A binder to gluconokinase from Dothideomycetidae faces a chemically mixed site, where charged and polar side chains lie among aliphatic and aromatic ones, largely on helices and loops. Covering such a surface means displacing water, and any polar group buried along the way needs a new partner. The binder here is a nanobody (VHH). All structures and binding outcomes are computational predictions, and none comes from an assay.

Target sequence: MAAPQAPVADSIAPKNNYTGEKKQLKPTRHRHVWYVTGPAGCGKTTVASFIAGRYSVPYLEGDTFHPPANISKMAAGHPLTDSDRWDWLARVRDAAVNTLSSTSSSSSAPTDGADPISTTSIDPPTHSASSTQASSHDPSSMDGTATPQAVVVTCSGLKKSYRDVLRSVPSGSGIKVHFVYLSLPEEVLYQRVRERVGHYMKESMVRSQIEVLEVPGQDEGDVVSVEAKEKKEVVEGEVREGFERAMAQDEM

Starting nanobody: QLQLVESGGGLVQAGGSMRLSCAASGFIFSYVFGWHRQAPGKQRELVAKIVYGSTSYDDSVKGRFTISRDNTKNTVYLQMNSLKVEDTAVYYCAAEFYHYEGFTEYWGQGTQVTVSS

The two are predicted to dock like this:
């Protein structure tokens, strides 16, 4: 009996297995949040891992920031409403902003003195850099004086209004927001969802995502659109070119 | 990719107690956890589930089994008391991570519990 199933795709910020070529980011005028967006099955985790690995930046999994009420509701089989999503999206945005404003020197006080016994895990040992200190930040910024120049975040962000919440960073924060939108034909989405082992999603939910999806248009100038049906190397090449072009425009 | 490793199984006399542990390879705060068991010749069944502080149990184990979690140790436990021969099974730890469009499920390899009369 093969009761245990092989792991499918992890949904927490994955261990970064990136083995490809790395590139050190040059100093930039602003700090950057890069959201990787698109419907289920489009490859958000793979692309986010590529960005995080290549550029040595923190990676946040947006679905880890659901408030407990959202998790309880979904576990009971109830769909989330838009009002359930506003709080979640704000939490995702705030986690990204906090990752870009935190310094590891301040972590010597807050996590050590705050709640080492707490059953609430505030300082994740894994790649989930929640509202606590970014312990999963890039390996090159261990000195406590370096803040990351960018953070990559997975979030489906299917509607423009959701993306607008993610864009709403504090005025004067010195933060720019970008989206990598992974475009995928409907038929390929259905096929990828059917083929995923250990992932439970009805085809009707694929259609529901497609129906609510508001493809970023020309009025969203912060979007890098990528054809996600292409081979992995092509997708990563397009992501790399879009990312590096945007970052180069902000170099000091 | 979350990895789960169960431990604490073994042989125990009827009426005895045993605690199973499920160690996770990463942060578990956002996960829903369950313990499942599969007795010889039977279908795998959910025994206990924990969603944050809310727990639920199969009727066959209510009052005898307790599921709990320690987020600081990334570990989920199943305390089994007043064990019966019918509790003999392979016990599996499972985790569910909810996306707003579905969930992903992760499984351990299982640990054997044998209750002797």

Numbering runs sequentially along each chain and follows no antibody scheme. Each step makes a swap in the nanobody and is compared with the running best. At first that is the starting design, which has no reliable predicted position on the target.

Step 1. Flag on H99S: possible affinity loss, as computed. The swap trades an imidazole ring in CDR3 for a small hydroxyl side chain. Neither version settles convincingly on the target, so there are no contacts to explain the difference. H99 stays.

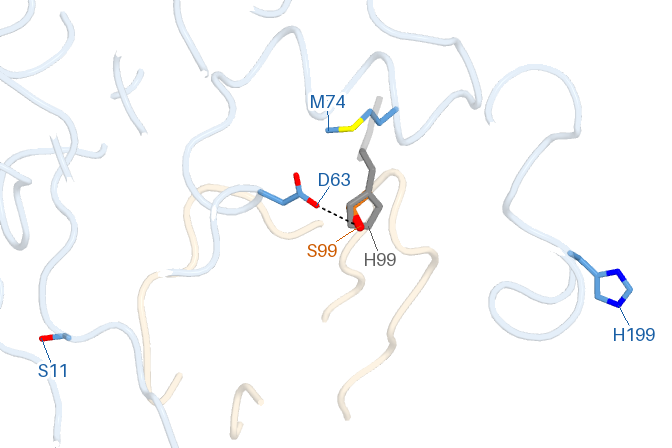
Close-up of H99S, with the old side chain in gray, the new one in orange and target S11, D63, M74 and H199 in blue. The close-ups each come from a single predicted structure, whose polar contacts are dashed; some don't hold up in repeat predictions, and the text doesn't count them.

Step 2. The F97Y variant's predicted engagement with the target likely fades. Tyrosine keeps the aromatic ring at this CDR3 position and adds a hydroxyl, which can be costly to bury. The placement is uncertain before and after, however, so the cause remains open. The starting design remains the running best.

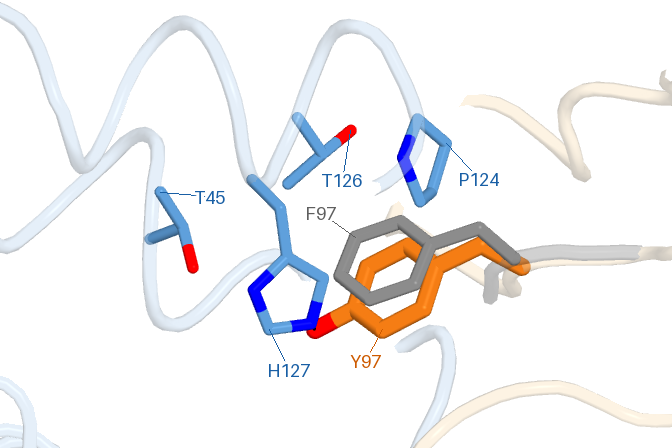
F97Y, with the old binder laid onto the new pose, beside target T45, P124, T126 and H127.

Step 3. The S30I variant is modelled to bind the target worse. A small polar residue in CDR1 becomes branched and hydrophobic. Again neither complex is defined well enough to assign the side chain a partner, and the swap is dropped.

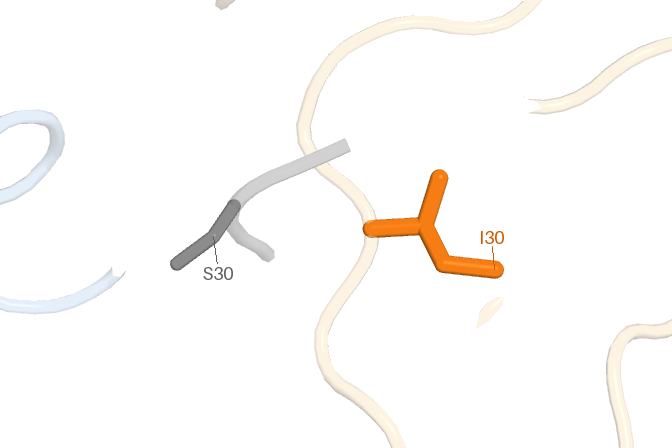
Close-up of S30I, with no target residue near enough to be drawn.

Step 4. Following H99R, the complex shows improved predicted binding. Where the histidine version has no dependable pose, this one does, and R99 in CDR3 forms a salt bridge with target E61 while resting against target D63. Arginine is longer than histidine and reliably positive, which plausibly suits this acidic patch. Serine, tried earlier, offers neither the reach nor the charge. H99R becomes the running best.

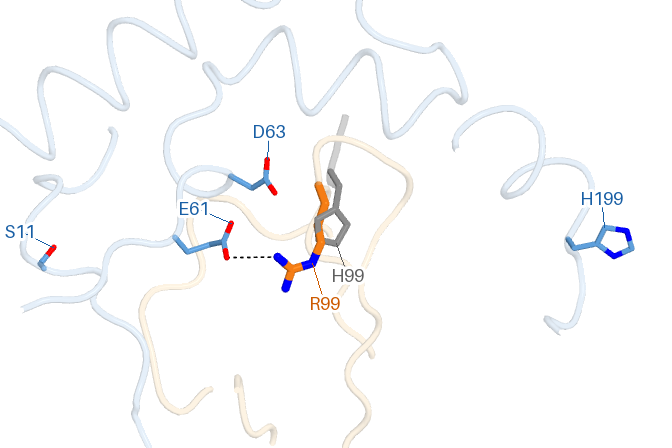
H99R among target S11, E61, D63 and H199.

Step 5. Were the binder to take on E101D, the expected result would be a loss of binding. E101 in CDR3 lies against target M205 and Q209, both helical, and hydrogen bonds to Q209. With aspartate, the binder can no longer be placed with confidence. The charge is the same, so the missing methylene, and with it reach or flexibility, is the likely cause. E101 stays.

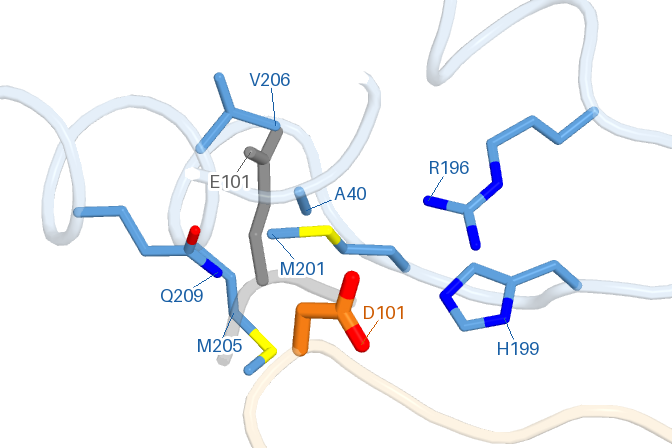
E101D with nearby target residues, including M201, M205 and Q209.

Step 6. Flag on V32I: possible affinity loss, and the predicted drop is large. V32 in CDR1 only grazes target I71 and A75, yet isoleucine leaves the whole pose in doubt. There may be no room for an extra carbon, either against the target or within the nanobody, but such light contacts do not explain the size of the effect. V32 stays.

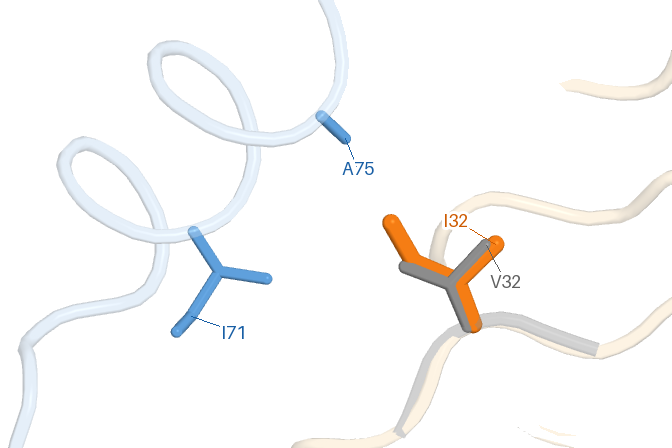
V32I, with the variant laid onto the earlier design's pose, next to target I71 and A75.

Step 7. The Y100T variant's modelled engagement with the target likely intensifies. Y100 in CDR3 touches target R85, W88, S156, L158, Y162 and Q209, and its backbone hydrogen bonds to target D63. Threonine keeps only the W88 contact. The binder shifts, and its R99 gains a salt bridge with target D63. There are apparent costs: binder E101 comes near the like-charged D63 and leaves target M205, and binder F29 leaves target P7. One reading is that the smaller residue lets the loop seat its arginine better, outweighing the lost packing. The running best is now H99R+Y100T.

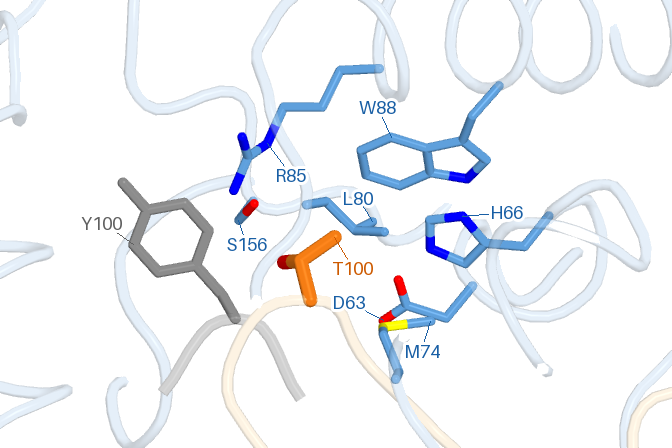
Y100T with surrounding target residues, including D63, R85, W88 and S156.

Step 8. For the F29M variant, the computed interface binds about the same. Neither phenylalanine nor methionine holds a consistent target contact from this CDR1 position, which may explain the indifference. The pose moves and binder S30 loses its hydrogen bond to the backbone of target T64, with no clear penalty. The swap is not carried forward.

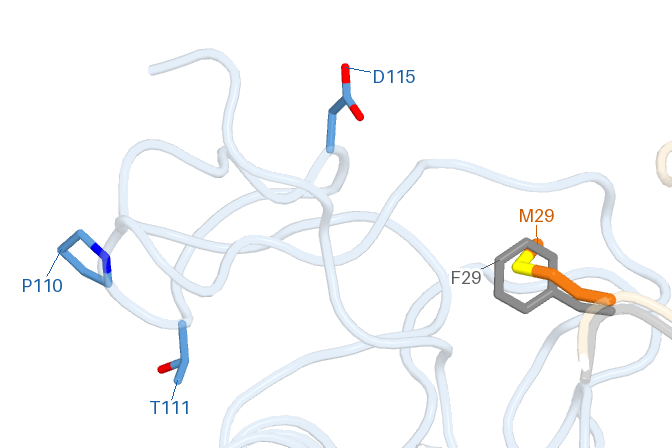
F29M shown with target P110, T111 and D115.

Step 9. Following T104L, the complex shows impaired binding in the prediction. T104 in CDR3 hydrogen bonds to target H199, whereas leucine, lacking a hydroxyl, can only lean on it. As the binder repositions, its R99 loses the salt bridge with target E61 and approaches the positive target R196. Binder E105 also loses its backbone hydrogen bond with target G198. The threonine probably helps hold the whole loop in register, and it stays.

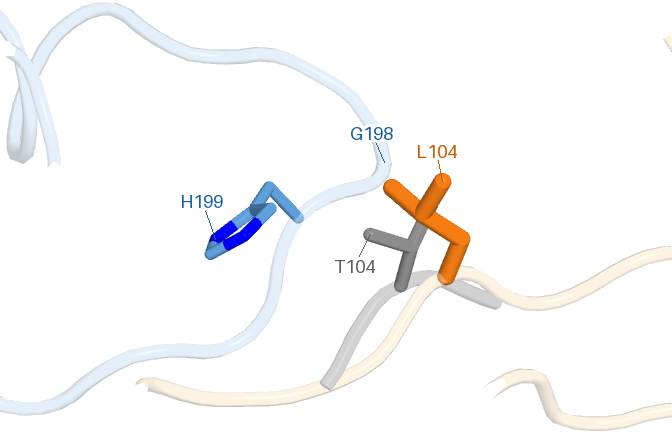
T104L beside target G198 and H199.

Step 10. Were the binder to take on F27Y, the expected result would be essentially no change in binding. F27 in CDR1 has no lasting contact with the target, and tyrosine merely brushes target I12. The pose adjusts, and binder S30 stops packing against target T64. Position 27 appears peripheral, and the running best keeps F27.

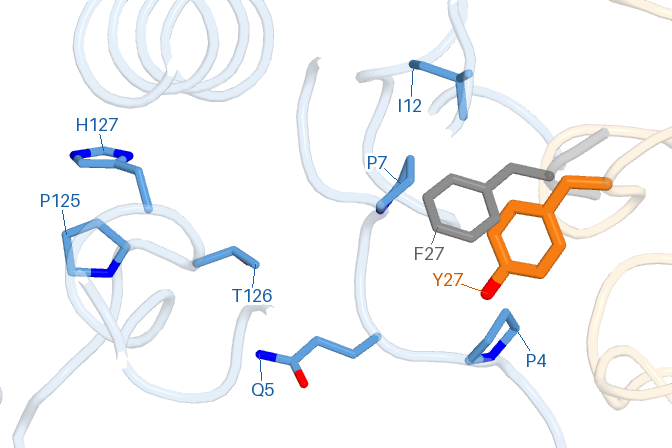
F27Y with target residues including P4, Q5, P7 and I12.

Step 11. Flag on F29Y: possible no-op for predicted affinity. In a shifted pose, tyrosine rests on target D115, where phenylalanine has no regular partner. The added contact brings no evident benefit. Together with the methionine result, this suggests that position 29 tolerates different large side chains in this background. The running best is still H99R+Y100T.

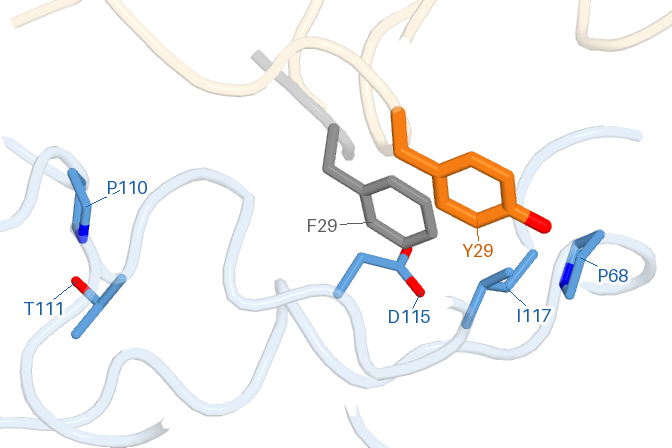
F29Y with target P68, P110, T111, D115 and I117.

Step 12. The E105D variant's computed engagement with the target likely fades sharply. E105 in CDR3 pairs its backbone with that of target G198 and lies against target Y200. The aspartate version has no trustworthy pose. Aspartate could in principle make the same backbone bond, so the loss may reflect a shorter reach along Y200 or a different preferred loop shape. E105 stays.

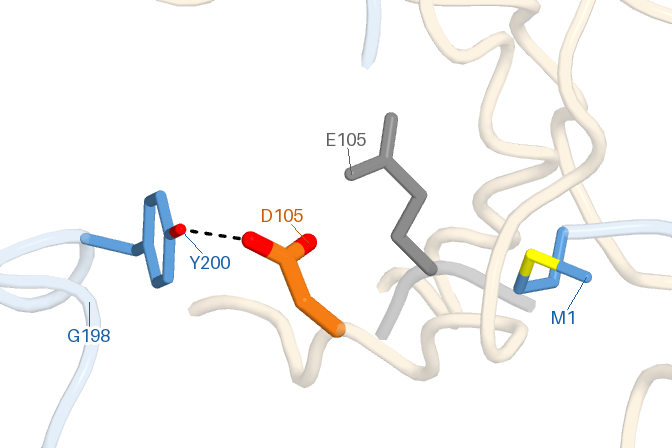
E105D near target M1, G198 and Y200.

Step 13. For S30I, now made on H99R+Y100T, the interface is predicted to bind far worse. In this background the serine has a visible role: it sits against target T64 and hydrogen bonds to its backbone. With isoleucine, the binding mode becomes unresolved. F29M loses that hydrogen bond at little cost, so the bulk of isoleucine probably matters beyond the missing hydroxyl. S30 stays.

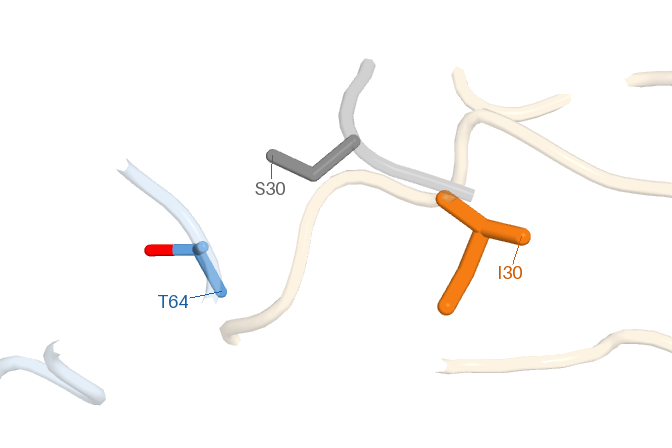
S30I next to target T64.

Step 14. Following Y98R, the modelled complex shows severely impaired binding. Y98 in CDR3 covers target M74 and A75, a nonpolar patch on a helix, and the arginine variant finds no credible placement. A flexible, charged side chain is presumably a poor substitute for a ring on this surface, even though arginine helps one position along, where it faces acids. Y98 stays.

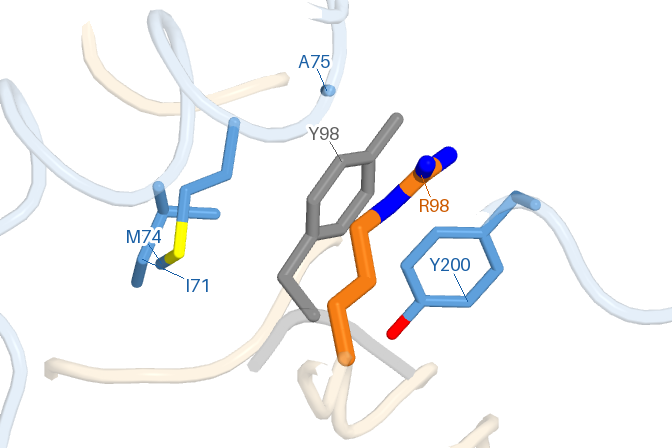
Y98R among target I71, M74, A75 and Y200.

Step 15. Were the binder to take on F103P, the predicted result would be weaker binding. F103 in CDR3 lies against target Y200, and their backbones share a hydrogen bond. Proline, with neither an aromatic ring nor a backbone NH, only skims target H199. In the altered pose, binder Y98 reaches target I71 and the backbone of binder T100 bonds to target D63, while binder S30 lets go of target T64. These gains apparently fail to replace the grip on Y200, and F103 stays.

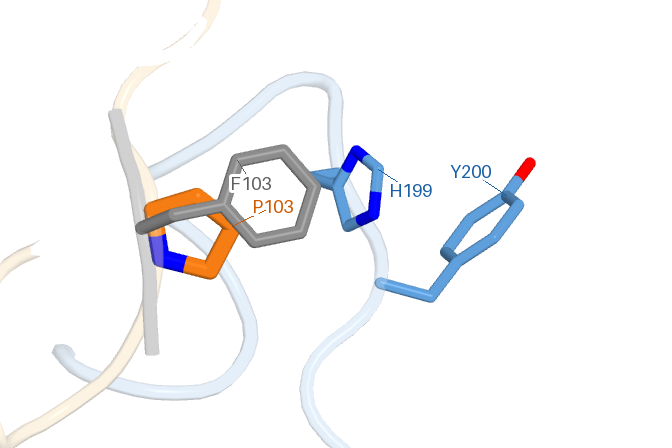
F103P beside target H199 and Y200.

Step 16. Flag on Y52F: possible affinity gain, as computed. With or without its hydroxyl, this CDR2 ring sits on target P68 and I71. The pose shifts so that binder F29 also meets P68, while binder S30 loses its packing on target T64. Phenylalanine may better match the nonpolar proline and isoleucine, though that effect cannot be separated from the repositioning. Y52F is carried forward.

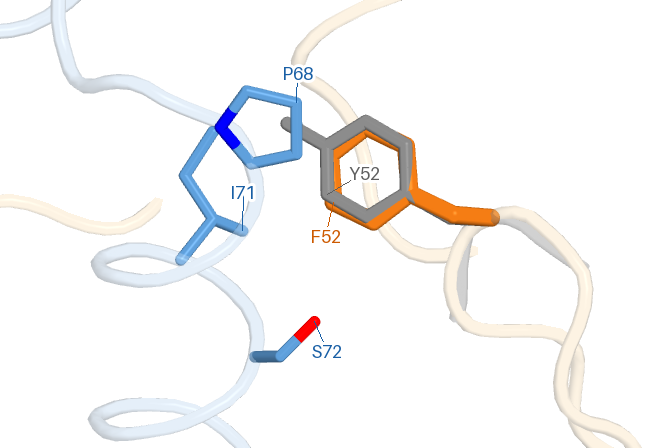
Y52F, with the old binder laid onto the new pose, beside target P68, I71 and S72.

The best design of the series is Y52F+H99R+Y100T. Its predicted binding is far better than that of the start, and its interface is modelled with moderate confidence.

Final sequence: QLQLVESGGGLVQAGGSMRLSCAASGFIFSYVFGWHRQAPGKQRELVAKIVFGSTSYDDSVKGRFTISRDNTKNTVYLQMNSLKVEDTAVYYCAAEFYRTEGFTEYWGQGTQVTVSS

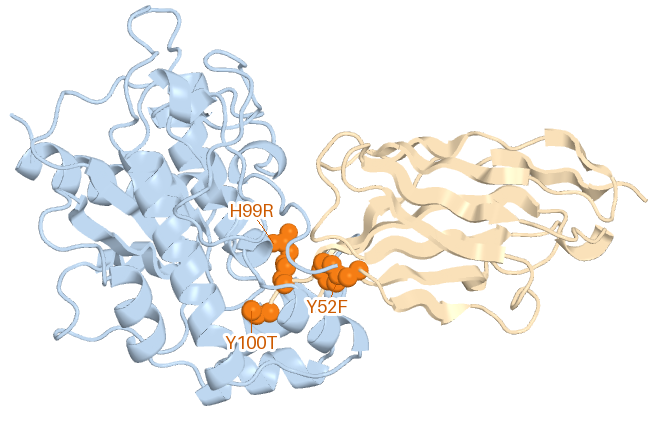
The whole final complex, with the target in pale blue, the binder in pale orange and the side chains that differ from the start as orange spheres.

Against this target, the predictions favor an interface carried mainly by CDR3. They favor a long, positive side chain at binder position 99, where arginine bridges target E61 and D63. Beside it they prefer aromatic rings, with F97 against target E61, D63 and T64, and Y98 over target M74 and A75. At position 100, a compact threonine on target W88 does better than a tyrosine with wider contacts.

The later part of CDR3 follows a target loop, largely through backbone hydrogen bonds. Binder E101 bonds through its backbone to target H199 and lies against target A40, M201 and Q209. Binder F103 pairs with target Y200, T104 offers a hydroxyl to target H199, and E105 holds target G198 and Y200. Outside CDR3, the favored arrangement has a small polar S30 at the backbone of target T64, a valine at 32, and a nonpolar cover for the nearby helix: binder F52 on target P68 and I71, F29 on target P68, and the unvaried V51 on target S72 and A75.

The swaps tried at binder positions 27 and 29 make little predicted difference. The predictions argue against shortening the glutamates at 101 and 105, enlarging 30 or 32 to isoleucine, and placing arginine at 98, proline at 103 or leucine at 104. They also favor rings without a hydroxyl at 52 and, judging only from the poorly placed starting design, at 97.